# Reading a nanobody interface, edit by edit

The target is a nucleotidyltransferase domain-containing protein from an Alphaproteobacteria bacterium: MHTISEPFEAARFAASVVRRHIPDPSYKVFLFGSRADGSAHERSDIDIGIEGPAPVASAILAAIEDDLEEAPTLYSFDFVDFSRLPEKVRQVAQTRTSL

The binder starts as this nanobody: QVQLVESGGGLVQAGGSLRLSCAASGALSSFLVMTWFRQAPGKEREFVAAVLARSGDTTYLPSVKGRFTISRDNAKNTVYLQMSSLKPEDTAVYYCGGYERSSRRGGLIETYWGQGTQVTVSS

The two are predicted to dock like this:
Amino acid sequence: MHTISEPFEAARFAASVVRRHIPDPSYKVFLFGSRADGSAHERSDIDIGIEGPAPVASAILAAIEDDLEEAPTLYSFDFVDFSRLPEKVRQVAQTRTSL
Amino acid sequence: QVQLVESGGGLVQAGGSLRLSCAASGALSSFLVMTWFRQAPGKEREFVAAVLARSGDTTYLPSVKGRFTISRDNAKNTVYLQMSSLKPEDTAVYYCGGYERSSRRGGLIETYWGQGTQVTVSS
């Protein structure tokens, strides 16, 4: 099977992994950071955020991370639960691409 | 363990300016977000400003927008809060905060706080 070489395709694959664990649509999954604002270099990490009504349980976050490590891509993912940040702080990630 | 140390507080007259510094013992690039909060006597701690460590995106408490600027210097591992047009209601202890990604083990975030620095604005 082909390795995913396109960053946005890799990001959408990561989002599908997240959705297998968190099907609740009140949680939003998005790309943020350098890939979202266009400042990424070729080998930049792919920053994936999730935000919803409550912090995601740590066991679920760990399971997502384990599955992301098996993704067929050379990109590394950084996965962040924004629900763990105070509401006013979450607004700092103003550039988001919905996944 | 990352340590955050604030400095630059003091007494200043209304309309004046002051720059707060927050020195980190580790690299700022390991943080997702750096913040300033403040707490006036008898009040709850209040968000002031945040900066996203990689993109530089910022957000501010509405009452300070246009008067305060958060910034960072990654070479010095320091976050700044430049305050201008200061008002007596800005009087508070200002706390630097940091939200660090806890390694690459999913979306865990570790929170760090400094000890605070007093800002007093006299009329």

The site spans target helices, strands and loops, with hydrophobic residues such as Phe32, Leu85, Val89 and Val92 and acidic ones such as Asp47 and Asp78. Numbering is sequential along each chain, not an antibody scheme. None of these binders has been made or tested; structures and outcomes alike are computed. Each trial edits the best design so far, called the parent.

## V33A

Binder Val33, in CDR1, rests against target Val89 and Val92. Is alanine predicted to raise, lower or preserve binding?

Lower it. Ala33 only grazes Val89, the pose shifts, and binder Thr35 and Phe47 lose Val89 too. The missing methyl groups probably helped seat the nanobody.

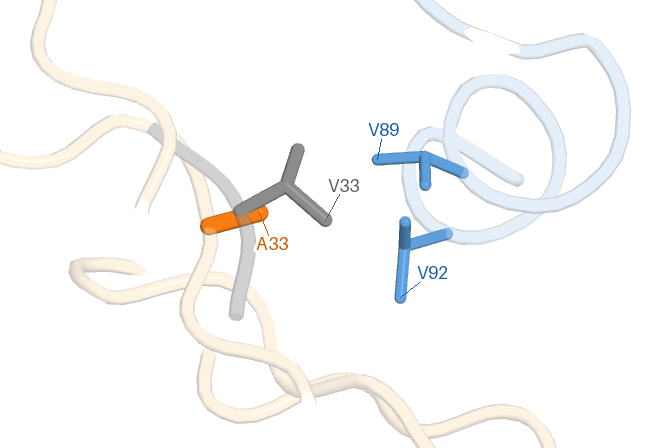
V33A near target Val89 and Val92, with the old side chain gray, the new one orange and target residues blue. Each close-up shows one of several predicted models, with close polar atoms joined by dashes; only those that persist from model to model count as bonds in the text.

## R101G and L108S

In the binder's CDR3, Arg101 forms a salt bridge with target Asp78 and touches Val80, while Leu108 meets Ser58. Should we expect this pair to enhance affinity, reduce it or be neutral?

Reduce it. Gly101 holds no steady contact, and Ser108 just brushes target Arg84. Losing the salt bridge is a plausible cause, though the edits are not separated.

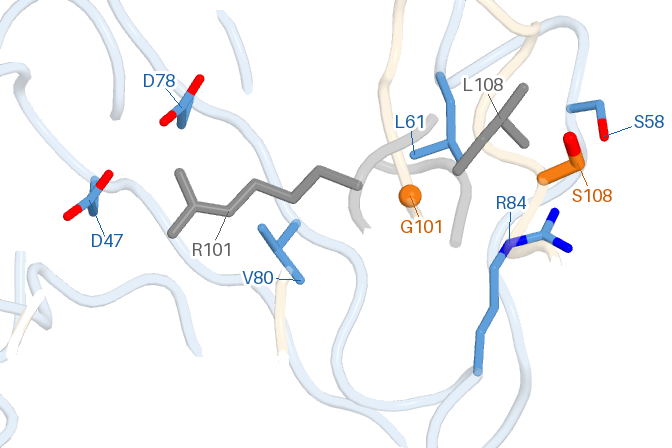
R101G and L108S near target Ser58, Asp78, Val80 and Arg84.

## V33D and L108I

Binder Val33 touches target Val89 and Val92, and Leu108 touches Ser58. Tighter or looser predicted binding?

Far looser, with no reliable placement of the nanobody. Burying a carboxylate against two valines is the likelier problem, but L108I may contribute.

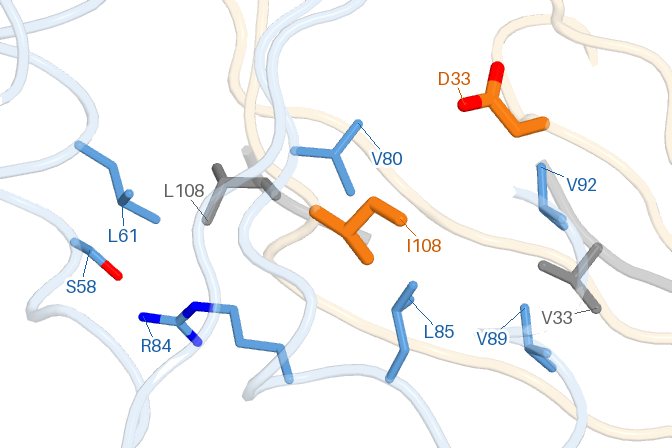
V33D and L108I near target Ser58, Leu61, Val89 and Val92.

## R104K

Binder Arg104, in CDR3, has no lasting target contact. What does lysine do to predicted binding?

Roughly preserves it. Lys104 keeps the positive charge and only skims target Glu65, apparently too little to matter. The parent is still the starting design.

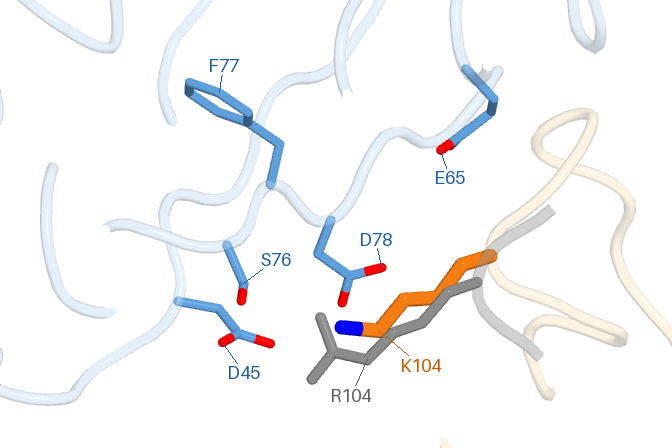
R104K near target Glu65 and Asp78.

## S55T

Binder Ser55, in CDR2, lightly touches target Asp37. Is threonine enhancing, reducing or neutral for modelled affinity?

Enhancing, and S55T joins the parent. Thr55 settles against target Gly33. Its extra methyl may fill space beside a residue that has no side chain.

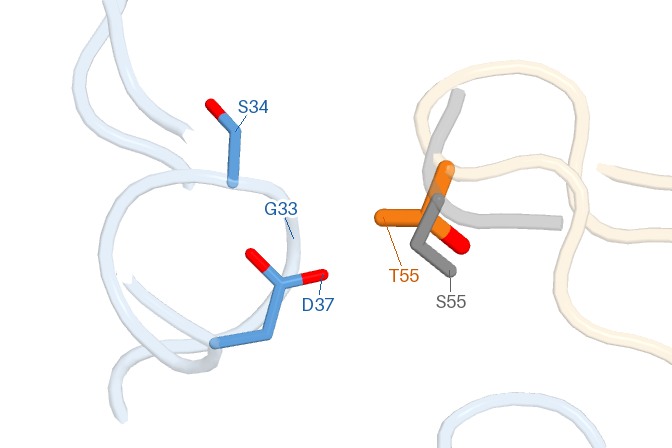
S55T near target Gly33, Ser34 and Asp37.

## L32Y

Binder Leu32, in CDR1, lies against target Phe32 and Val80. Should tyrosine bind more tightly or more loosely?

Far more loosely, the prediction says. Tyr32 adds target Phe82 to those contacts, but binder Gly107 loses its backbone hydrogen bonds to Phe79 and Asp81, and Tyr99 loses Val89. The larger ring probably pushes CDR3 out of place.

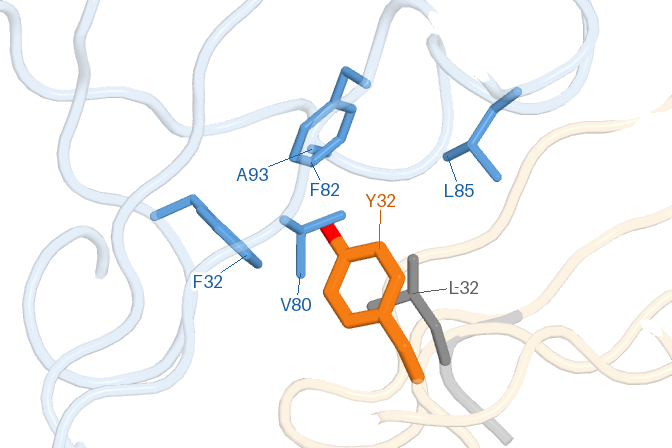
L32Y near target Phe32, Val80 and Phe82.

## V33I and R54Q

Binder Val33 meets target Val89 and Val92, while Arg54, in CDR2, forms salt bridges with Asp47 and Asp78. Does predicted binding rise, fall or hold?

It rises, and both edits are kept. Ile33 retains both valines, Gln54 hydrogen-bonds to Asp47, and binder Asp57 gains contact with target Gln94. Fuller hydrophobic packing may help, as may a neutral partner for Asp47; neither edit can be credited alone.

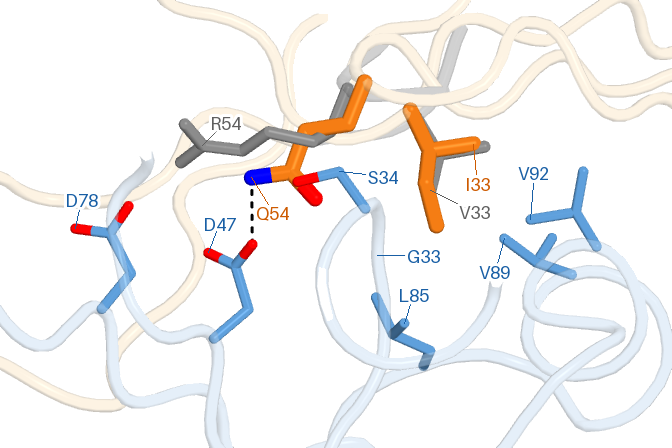
V33I and R54Q near target Asp47, Asp78, Val89 and Val92.

## L52I

Binder Leu52, in CDR2, touches target Val92 and Ala93. How would you classify its isomer's expected effect on affinity?

Strongly reducing. Ile52 keeps both contacts, yet binder Leu32 loses target Phe32, Gln54 loses Asp47 and Asp57 loses Gln94. Branching nearer the backbone may displace these neighbours.

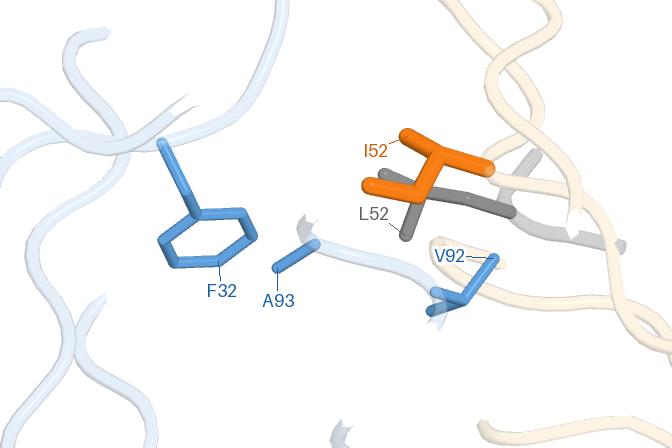
L52I near target Phe32, Val92 and Ala93.

## T58I and T59N

In CDR2, binder Thr58 hydrogen-bonds through its backbone to target Gln94, and Thr59 touches Val92. Tighter or looser in the model?

Neither, really, so the parent stands. Ile58 keeps the backbone bond, which needs no particular side chain. Asn59 retains Val92 and adds a hydrogen bond to the backbone of target Lys88, without evident net benefit.

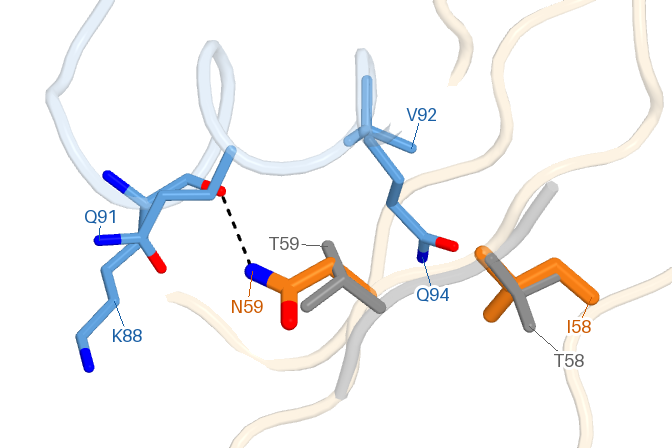
T58I and T59N near target Lys88, Val92 and Gln94.

## Y99E

Binder Tyr99, in CDR3, covers target Leu85, Pro86 and Val89. Will glutamate raise, lower or preserve predicted binding?

Lower it. Glu99 reaches only Leu85, probably because it lacks the ring's broad surface.

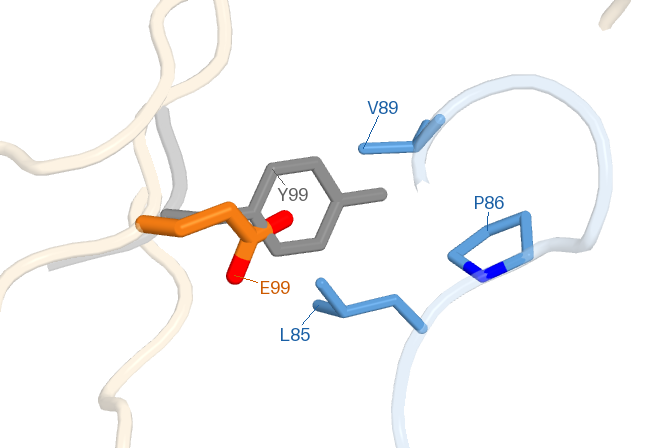
Y99E near target Leu85, Pro86 and Val89.

## R105V

Binder Arg105, in CDR3, makes no consistent target contact. Is valine expected to be affinity-enhancing, affinity-reducing or neutral?

Enhancing, and R105V is carried forward. Val105 nestles against target Leu61 and Ala62. Binder Gln54 also gains a hydrogen bond to the backbone of Ser34, and Leu108 reaches Arg84. A compact hydrophobic group seems to suit this helix better than a long, charged one.

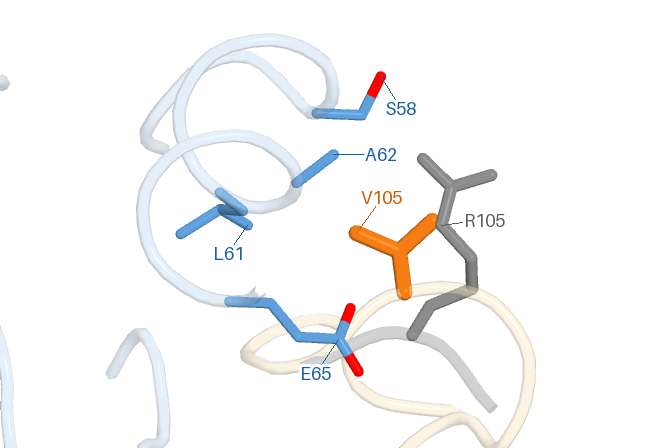
R105V near target Leu61, Ala62 and Glu65.

## T55H

Binder Thr55 sits against target Gly33. Is histidine's computed binding tighter or looser?

Looser. His55 keeps Gly33 and hydrogen-bonds to the backbone of target Ser34, but binder Gln54 loses its bonds to Ser34 and Asp47, and Leu52 loses Ala93. The ring seems to win its contact at its neighbours' expense.

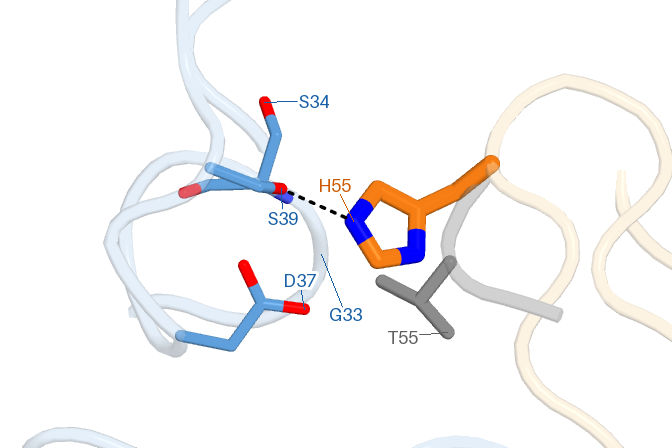
T55H near target Gly33, Ser34 and Asp37.

## I33H and T59E

Binder Ile33 contacts target Val89 and Val92, and Thr59 contacts Gln91 and Val92. Where does predicted binding go?

Sharply down, and no dependable pose emerges. A polar ring at 33 would suit the valines poorly, echoing the aspartate there, although the new charge at 59 could share the blame.

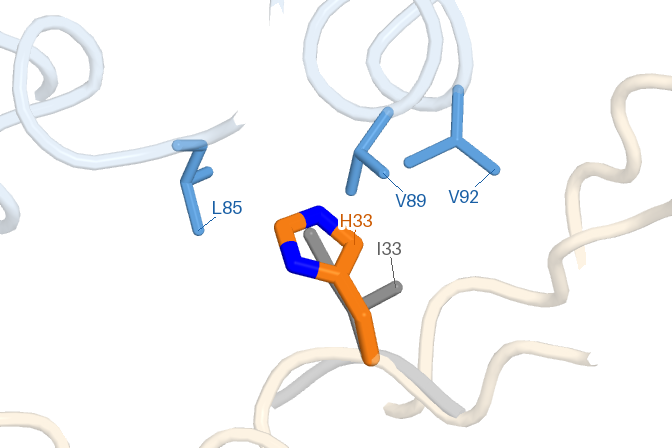
I33H, laid onto the parent's pose, near target Leu85, Val89 and Val92.

## D57I and T58I

Binder Asp57 touches target Gln94 and lies near the like-charged Asp37, while Thr58's backbone bonds to Gln94. Enhancing, reducing or neutral for predicted affinity?

Strongly reducing. Ile57 meets target Val92, which binder Ala50 and Thr59 both lose. Ile58 has no steady contact, and Leu52 loses Ala93. Since T58I was tolerated alongside T59N, suspicion falls on D57I, which may rearrange CDR2 despite removing a repulsion.

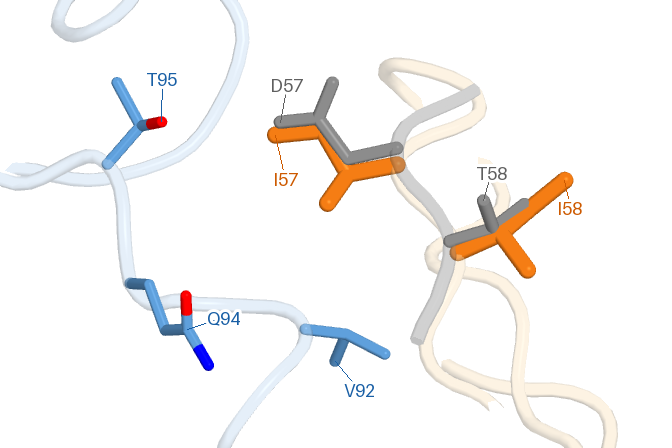
D57I and T58I near target Val92, Gln94 and Thr95.

## Y99L

Binder Tyr99 spans target Leu85, Pro86 and Val89. Should we predict tighter or looser binding with leucine?

Looser. Like glutamate, Leu99 keeps only Leu85. Binder Thr55 gains target Asp37, but Phe37 loses Val89, Arg101 loses Val80 and Val105 loses Leu61. Hydrophobicity alone apparently cannot replace the ring's reach.

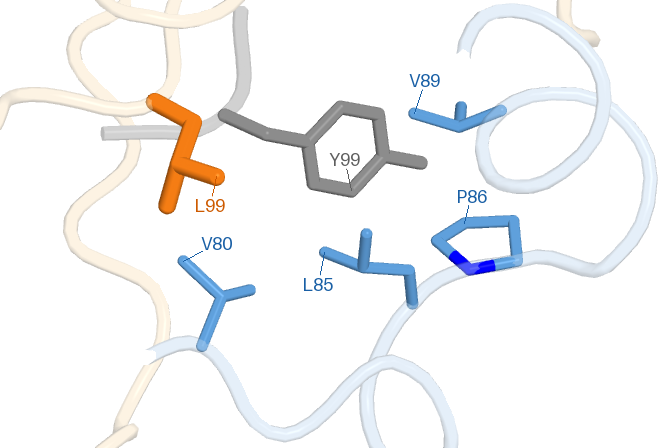
Y99L near target Leu85, Pro86 and Val89.

## L108S and E110D

Binder Leu108 touches target Ser58, Leu61 and Arg84; Glu110 has no stable contact. Do these edits raise, lower or preserve modelled binding?

They roughly preserve it and are not kept. Ser108 hydrogen-bonds to Arg84, perhaps offsetting lost packing, and Asp110 stays uninvolved. Binder Ile109 gains Arg84, while Val105 trades Ala62 for Ser58. This tolerance suggests R101G drove the earlier loss, albeit in a different parent.

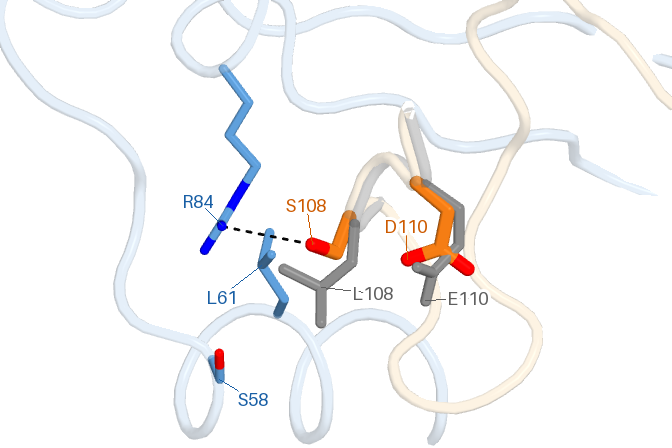
L108S and E110D near target Ser58, Leu61 and Arg84.

## T59V

Binder Thr59 leans on target Gln91 and Val92. How should we classify valine's predicted effect on affinity?

About neutral, leaving the parent unchanged. The similarly shaped Val59 keeps both contacts, so the hydroxyl seems dispensable.

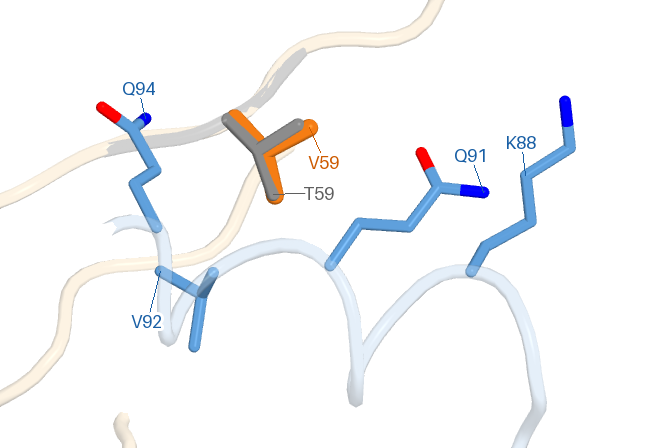
T59V near target Gln91 and Val92.

## G56P and G107S

Binder Gly56 has no steady contact, whereas Gly107 pairs backbone to backbone with target Phe79 and Asp81. Tighter or looser, as computed?

Looser. Pro56 grazes target Asp37. Ser107 touches Leu61 and keeps the Phe79 bond but not the one to Asp81. Binder Gln54 loses its bonds to Ser34 and Asp47, and Arg101 loses Val80. Either loop may depend on glycine's small size and flexibility.

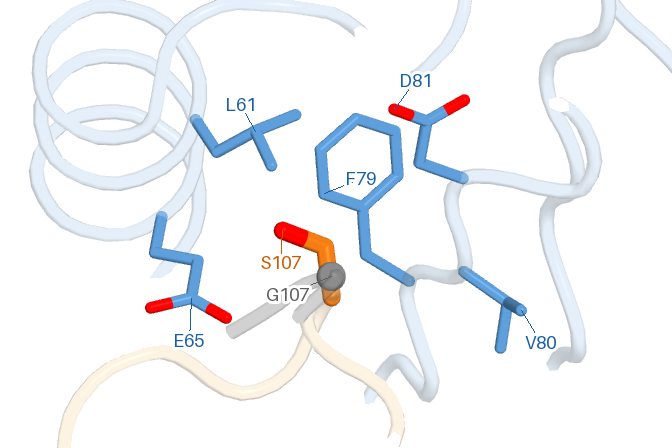
G107S near target Leu61, Phe79 and Asp81.

## The resulting design

The best design carries V33I, R54Q, S55T and R105V: QVQLVESGGGLVQAGGSLRLSCAASGALSSFLIMTWFRQAPGKEREFVAAVLAQTGDTTYLPSVKGRFTISRDNAKNTVYLQMSSLKPEDTAVYYCGGYERSSRVGGLIETYWGQGTQVTVSS

Its modelled interface is confident, and it is predicted to bind far better than the start.

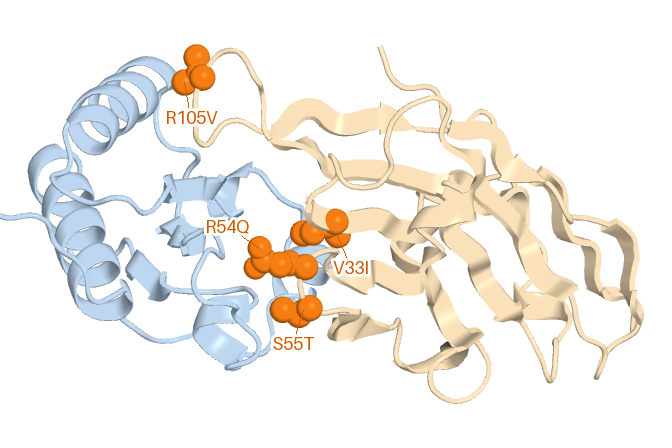
The final complex, with the target pale blue, the binder pale orange and side chains that differ from the start as orange spheres.

## What this target wants

The predictions favor hydrophobic cover for the target's Leu85, Val89 and Val92: isoleucine at binder position 33, leucine at 52 and tyrosine's broad ring at 99, supported by framework Phe37 and Phe47. Binder Leu32 suits target Phe32, and a compact Val105 suits Leu61 and Ala62.

At the polar edge, they favor binder Gln54 bonding to target Ser34 and Asp47, Thr55 against Gly33, and Arg101 near the acids, finally paired with Asp47. Binder Gly107 supplies backbone pairing with target Phe79 and Asp81. Binder positions 59, 104, 108 and 110 appear more forgiving.

The predictions weigh against small or polar residues at binder position 33, rings at 32 or 55, and isoleucine at 52 or, probably, 57. Above all, they discourage gaining one contact by dislodging several others.